# Nanobody replacements at the interface with a DUF2147 domain-containing protein

Target, a DUF2147 domain-containing protein: MKLFAKTTLAVAGISLASMAFAADPLANTTWQTYDEGKPKGVVKITESNGVLTGKLISTVSEKGQKHVGMTIISGLKADGNGKYSGGKITDPEKNKTYKLTANLNGSNLDLKGHLGPFSRSQTWKKK

Starting nanobody, numbered sequentially along the chain: EVQLVESGGRLVRTGGSLRLSCAASGRISSDYALGWFRQAPGKEREVVAAIFLRDGRLWHADFVKGRFTISRDNAKNTVYLQMNSLKPEDTAVYYCAAVDLRRGSPYLYLYWGQGTQVTVSS

Folding the sequences together gives this model.
């Protein structure tokens, strides 16, 4: 494979960067959360090694201030076309964790928490 | 608010049957589900069966399918779990729960009973 030595070294490094380095649309985004229809807190989503993590960065709740910095979303992964799964969402007040699926549609992030046959939904707004 | 009182847990032999009852009271609307959860020692609480009040849909976990059946008596506001072909691994505290399914949260809001112990001996 005499020609392989020349072609393999030239090609391998070039094309990888654009696809691997394109940040997920959720990476470095900030989202308004709600409680009973009222603004409650703000979550920042970051990406590391294809995994999306969300941390609570502010809350209107005086008692909730101690939860600022807490990871709310963990292990979330893109499935393509604005769909996400494989993650968990944690209620900071009750420290309860649910399986998470999400759908990104423009400036709306539709979150669904799951436990067995039960699911609940909220739409977060991009800040 | 919502109150739930379980009864019927006891010691039974492998292969035996048992019926759990849950008396539900308080404000329970069609936007709730009623269900049974269980927690074995050292394990997380897990969903066993549920009934959705809006449409009467039933759900059973795969590990109990064909053995356990959830049902409801609307007139008495009572939920039952019929447990057949019991195995030692069914040993747990069984909890009745009311699950608030109204929109506005990615989290579940649940009301719990006190639990009833089911022990299945070899």
């Amino acid at each position: 494979m005499k020609l392989f030595a020349k072609t393999t070294l030239a090609v391998a490094g070039i094309s990888l960067a654009s696809m691997a380095f394109a940040a997920d649309p959720l990476a470095n985004t900030t989202w308004q959360t709600y409680d009973e229809g009222k603004p409650k807190g703000v979550v920042k989503i970051t990406e590391s090694n294809g995994v999306l993590t969300g941390k609570l960065i502010s809350t209107v709740s005086e008692k909730g201030q101690k939860h600022v910095g807490m990871t709310i979303i963990s292990g979330l992964k893109a499935d393509g076309n604005g769909k996400y799964s494989g993650g968990k969402i944690t209620d900071p007040e009750k420290n309860k964790t649910y399986k998470l699926t999400a759908n990104l549609n423009g400036s709306n992030l539709d979150l669904k928490g799951h436990l067995g046959p039960f699911s609940r939904s909220q739409t977060w707004k991009k800040k | 608010e919502v109150q739930l009182v379980e009864s019927g847990g006891r010691l039974v032999r492998t292969g035996g049957s048992l019926r759990l009852s849950c008396a539900a009271s308080g404000r329970i609307s069609s936007d709730y589900a009623l269900g049974w959860f269980r927690q074995a020692p050292g394990k997380e609480r897990e969903v066993v069966a549920a009934i959705f009040l809006r449409d009467g849909r039933l759900w059973h976990a795969d590990f109990v399918k064909g053995r356990f059946t959830i049902s409801r008596d609307n007139a008495k506001n009572t939920v039952y779990l019929q447990m057949n072909s019991l195995k030692p691994e069914d040993t747990a505290v069984y909890y009745c729960a009311a699950v608030d399914l109204r929109r506005g949260s990615p989290y579940l809001y649940l009301y719990w009973g006190q639990g009833t112990q089911v022990t299945v001996s070899s």

All structures and changes in binding described here were predicted computationally, and none was measured by experiment.

## CDR3 and CDR2 against the target's strands and P117

L101→D, in the binder's CDR3, was predicted to impair binding relative to the starting nanobody, which remained the reference. The leucine had only grazed target F118 and R120, whereas the aspartate formed a salt bridge and a backbone hydrogen bond with R120. However, binder F37 and A50 lost their packing on target F118, and binder V47 exchanged target P117 for G116. The disturbed hydrophobic packing may have outweighed the new charge pair.

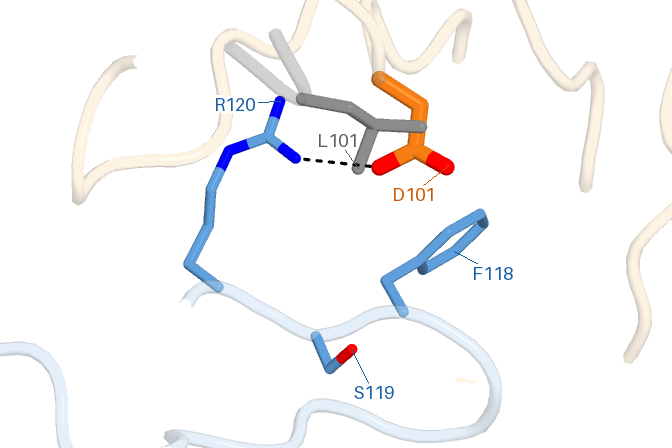
L101→D beside target F118, S119 and R120, with the old side chain in gray, the new one in orange and target residues in blue. These views use one predicted model apiece and draw its polar contacts as dashes; the text follows the consensus of the predictions, so the two can differ.

Y107→I, also in CDR3, scored far below the reference. The tyrosine had lain across target I89, T90, D91 and Y98, but isoleucine reached only D91 and Y98. Binder L108 also lost its backbone hydrogen bond to target Y98, although binder R45 gained one to target K96. A short, branched side chain appeared unable to cover the surface occupied by the flat ring.

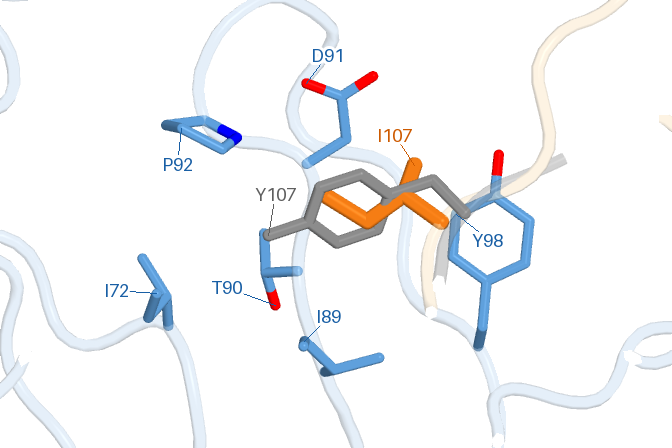
Y107→I among target I89, T90, D91 and Y98.

F52→L + Y107→P was expected to reduce affinity sharply. In the reference, F52 of CDR2 rested against target P117 and F118, while binder Y107 covered the patch around target D91. The candidate could not be placed reliably on the target, so its contacts were unknown. Both replacements removed an aromatic ring and proline also restricts the backbone, but their effects could not be separated.

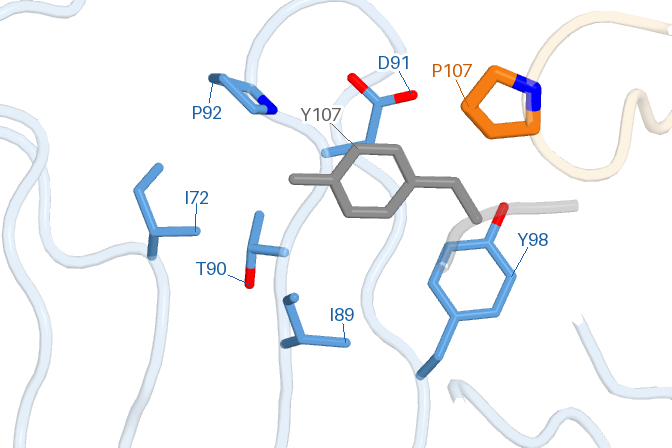
Y107→P with target I89, T90, D91 and Y98.

The pair F52→Y + R102→G was expected to hurt. Binder Y52 kept contact with target F118 and hydrogen-bonded to the backbone of P117 instead of packing against it. In CDR3, G102 lost the backbone hydrogen bond to target R120 and scarcely met that residue. A new salt bridge from binder R103 to target D35 and packing of binder L110 on target L115 apparently did not compensate. Glycine may have loosened the loop, though either replacement could have been responsible.

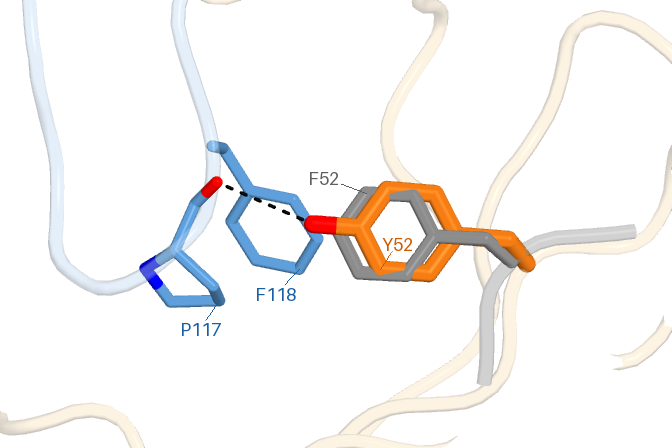
F52→Y next to target P117 and F118.

With D100→K, the candidate scored far below the reference. Neither residue at this CDR3 position made a persistent contact with the target, so the contacts did not explain the result. Reversing the charge close to binder R102 and R103 might have altered the loop's preferred shape.

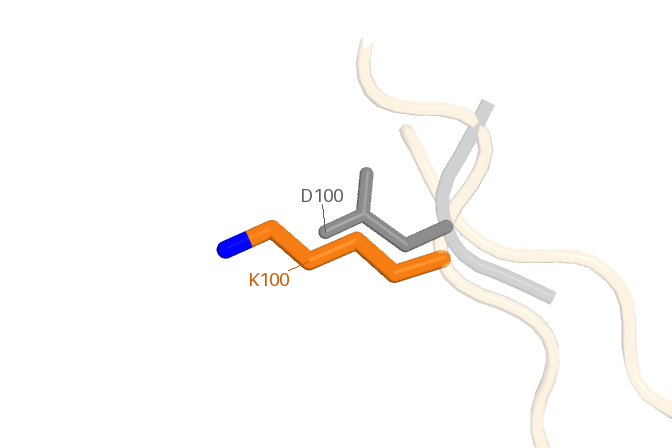
D100→K, with no target residue near enough to be drawn.

## CDR2 position 59 and CDR3 around target D91 and R120

W59→Y, in CDR2, was predicted to improve binding and was carried forward in the new reference. Tyrosine packed against target P117 as tryptophan had, a common pairing of an aromatic face with a proline ring. The gains lay in CDR3, where binder L108 now touched target S119 and binder Y109 touched target R120. The smaller ring may have let the nanobody settle more closely.

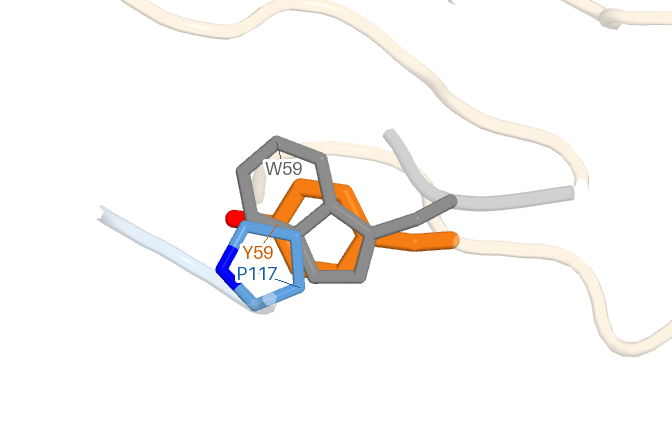
W59→Y against target P117.

Y107→S + Y109→E was expected to reduce affinity greatly. Binder S107 hydrogen-bonded to target D91 and kept a backbone hydrogen bond to R120, but gave up the ring's packing on I89, T90 and Y98. Binder position 109 traded packing on target R120 for a salt bridge with K94. The lost aromatic cover was a plausible cause, given the isoleucine result, although this candidate isolated neither replacement.

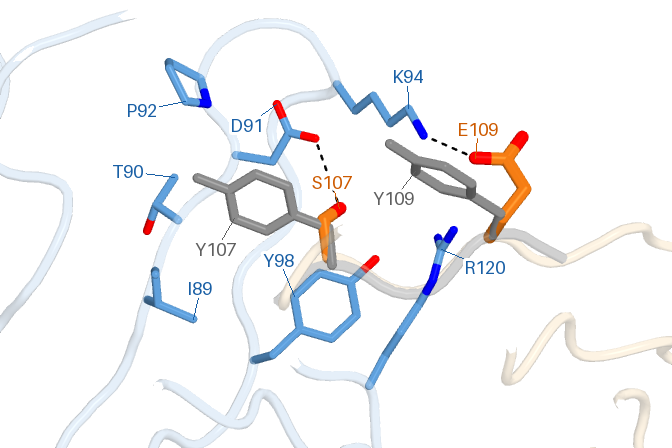
Y107→S + Y109→E with target I89, T90, D91, K94, Y98 and R120.

For Y59→L + Y107→N, binding was predicted to be severely impaired. The replacements removed the binder rings that had rested on target P117 and on the patch formed by I89, T90, D91 and Y98. No trustworthy arrangement of the complex emerged, which left the new contacts and the share of each replacement undetermined.

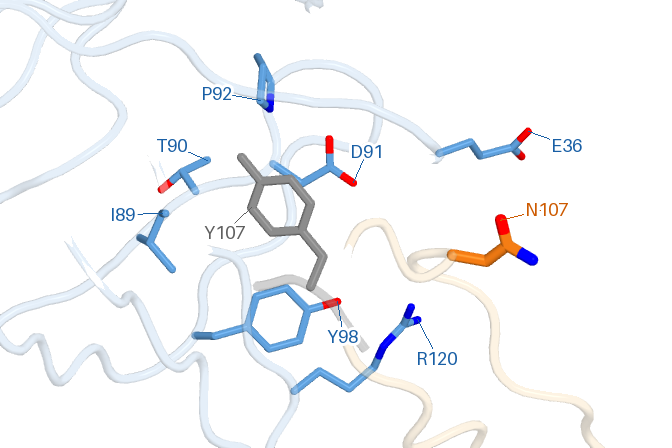
Y107→N, with the candidate superimposed on the reference pose, near target I89, T90, D91, Y98 and R120.

R102→W scored far below the reference. Tryptophan preserved this position's backbone hydrogen bond to target R120, but binder Y107 lost its own backbone bond to that residue. So modest a change in contacts hardly accounted for the size of the drop, and the bulky indole may have been difficult for the loop to accommodate.

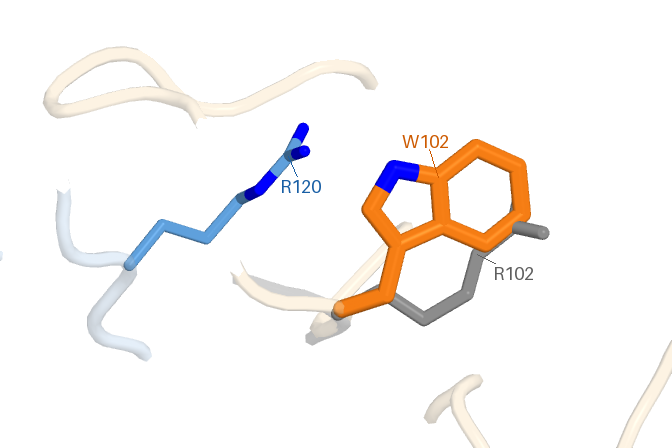
R102→W alongside target R120.

## The hydrophobic patch at target L115 and F118

L110→F, in CDR3, was expected to enhance affinity, and it joined Y59 in the reference. Leucine had made no lasting contact with the target, whereas phenylalanine packed against target L115 and F118. Nearby, binder S105 gained packing on target R120, and binder Y107 hydrogen-bonded to the backbone of target T90. Binder Y109 exchanged its packing on target R120 for a hydrogen bond to D91, and binder L101 lost contact with target F118. The larger ring probably reached nonpolar surface that leucine could not cover steadily.

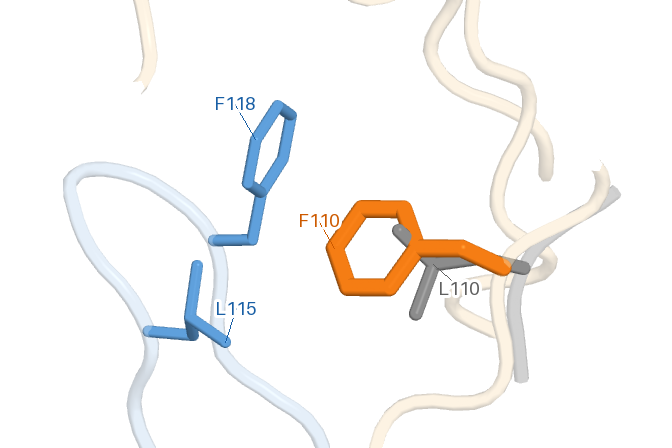
L110→F with target L115 and F118.

A33→W, in CDR1, was expected to hurt considerably. Tryptophan touched target F118 as alanine had, but binder F52 lost its packing on both P117 and F118. Binder G104 also lost its main-chain hydrogen bond with target S121, while binder R103 gained a backbone bond to target R120. The space around target F118 seemed to be filled already, so that added bulk displaced a useful neighbor.

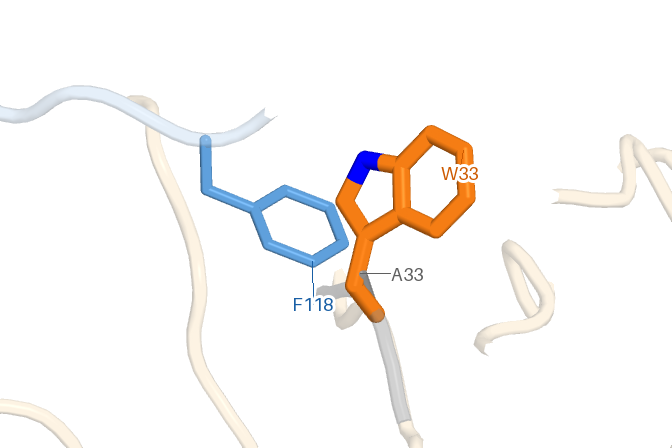
A33→W at target F118, with the earlier binder superimposed on the new pose.

## CDR3 along target I89–Y98 and R120–T123

R103→G + Y107→R was predicted to impair binding strongly. Glycine gave up the packing on target S121 and the hydrogen bond to T123 made by binder R103. Binder R107 replaced the ring's contacts with salt bridges to target D91 and E93 and a backbone hydrogen bond to R120. The nanobody shifted, binder G104 lost its backbone bonds to target S121 and Q122, and binder S105 stopped packing on target R120. Complementary charges appeared to be a poor exchange for the original fit.

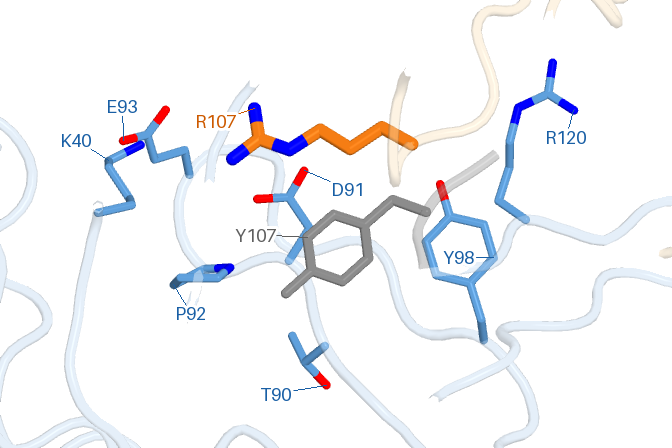
Y107→R among target T90, D91, E93, Y98 and R120.

The candidate carrying P106→Q + Y107→D scored far below the reference. Binder P106 had packed against target I89 and Q122, whereas glutamine only brushed D35, E36 and R120. Binder D107 formed a salt bridge with target K96 and a hydrogen bond with Y98, but sat near the like charge of D91. Backbone bonds from binder R102 and G104 to the target's R120–Q122 strand disappeared, suggesting that the proline, the tyrosine or both had helped align the loop.

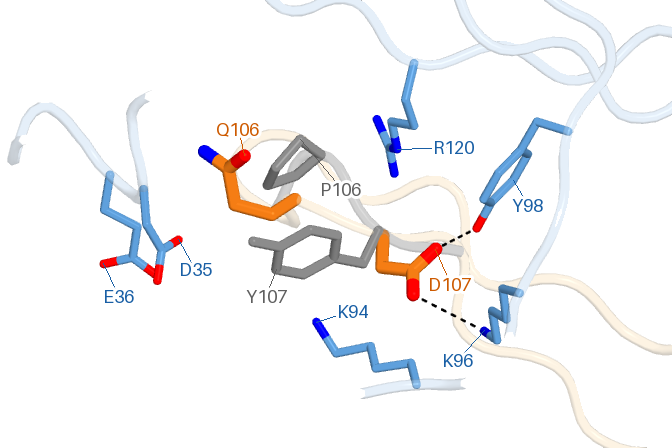
P106→Q + Y107→D near target D35, E36, K96, Y98 and R120, with the earlier binder superimposed on the new pose.

S29→T + Y109→E was expected to help, and both replacements entered the reference. Position 29 in CDR1 had no stable contact with the target before or after. Binder Y109 had hydrogen-bonded to target D91 and packed against K94; glutamate instead formed a salt bridge with K94, despite lying near the negative D91. That bridge was the likelier source of the gain, but an indirect contribution from the threonine could not be excluded. The same glutamate had earlier accompanied Y107→S, illustrating how a poorly scoring pair can contain an acceptable replacement.

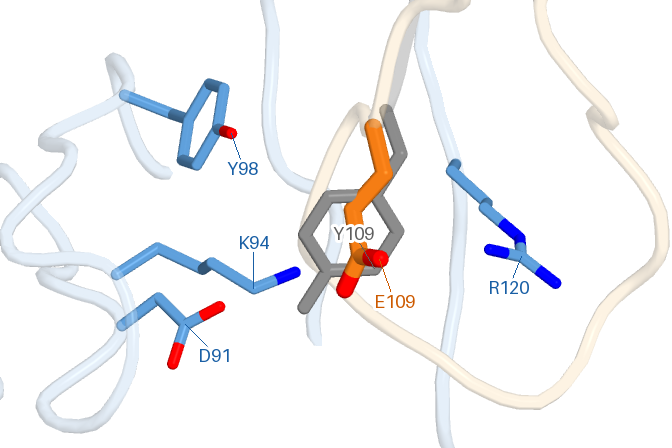
Y109→E with target D91, K94, Y98 and R120.

R103→K scored about level with the reference and was not retained. Lysine kept the hydrogen bond to target T123 but lacked arginine's packing on S121. Either long, positively charged side chain seemed adequate here.

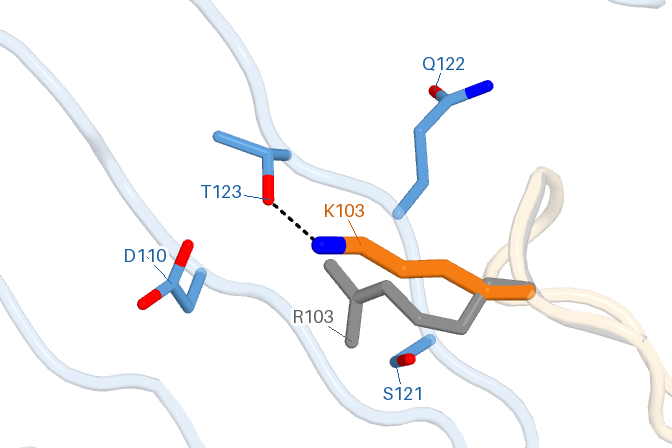
R103→K beside target D110, S121, Q122 and T123.

## The surfaces around target P117 and Y98

Y59→M + Y107→N was expected to reduce affinity markedly. Methionine still packed against target P117. Asparagine touched target D91 and Y98 and made a backbone hydrogen bond to R120, but no longer reached I89 or T90, while binder E109 added packing on target K94. The reduced coverage resembled that of Y107→I and pointed to binder position 107, although a cost from methionine remained possible.

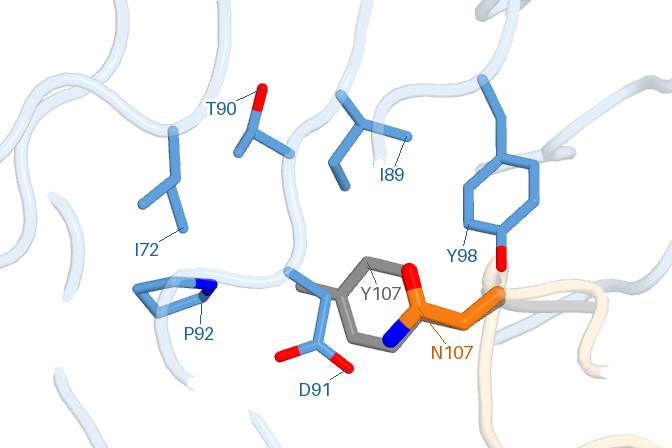
Y107→N among target I89, T90, D91 and Y98.

F52→R was predicted to impair binding. Phenylalanine had rested on target P117 and F118, and arginine found no consistent partner on the target. A flexible, charged side chain was presumably ill suited to these nonpolar rings.

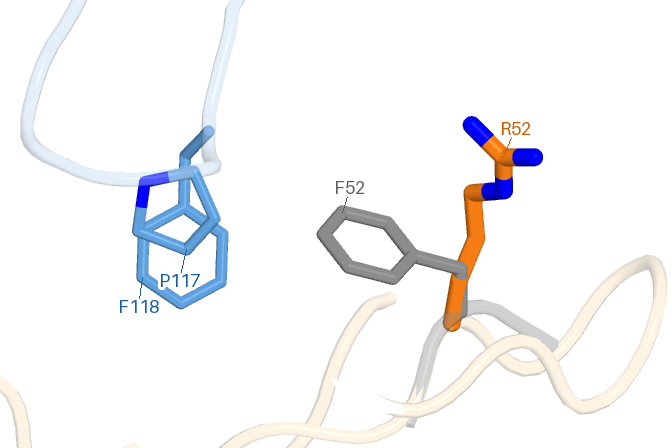
F52→R near target P117 and F118.

Y107→F left predicted binding essentially unchanged, and the reference kept its tyrosine. Phenylalanine covered target I89, T90, D91 and Y98 just as tyrosine had. Together with the other replacements at this position, this suggested that the aromatic ring mattered and the hydroxyl added little.

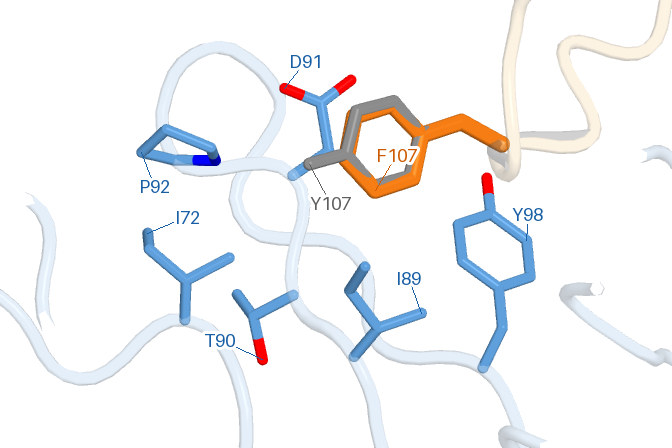
Y107→F against target I89, T90, D91 and Y98.

## The interface as a whole

The best design carried S29→T + W59→Y + Y109→E + L110→F and scored far above the starting nanobody.

Its sequence was: EVQLVESGGRLVRTGGSLRLSCAASGRITSDYALGWFRQAPGKEREVVAAIFLRDGRLYHADFVKGRFTISRDNAKNTVYLQMNSLKPEDTAVYYCAAVDLRRGSPYLEFYWGQGTQVTVSS

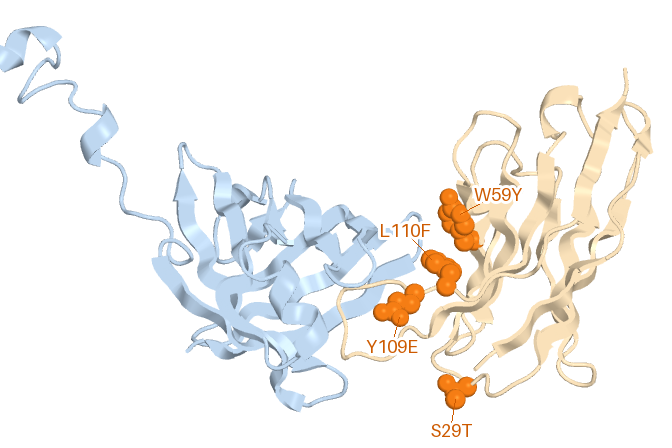
The whole final complex, with the target in pale blue, the binder in pale orange and the side chains that differ from the start as orange spheres.

The predictions favored a close nonpolar enclosure of target L115, P117 and F118, supplied by binder A33, F37, V47, A50, F52, Y59, V99, L108 and F110. Within it, they preferred phenylalanine to leucine at 110, tyrosine to tryptophan at 59, phenylalanine to arginine at 52 and alanine to tryptophan at 33. Added bulk appeared useful where it reached open surface without displacing a neighbor.

They also favored a CDR3 whose backbone, at D100, R102, G104 and S105, hydrogen-bonded to the target's R120–Q122 strand, with binder P106 resting on target I89 and Q122. Binder position 107 called for tyrosine or phenylalanine across target I89, T90, D91 and Y98, as every candidate without that ring scored far lower. Arginine or lysine at binder position 103 served to reach target T123, and glutamate at 109 appeared to suit target K94.

The changes to avoid, by these predictions, were loss of the ring at binder position 107, tryptophan at 33 or 102, arginine at 52, lysine at 100, and salt bridges gained at the expense of hydrophobic packing or backbone pairing, as with aspartate at 101.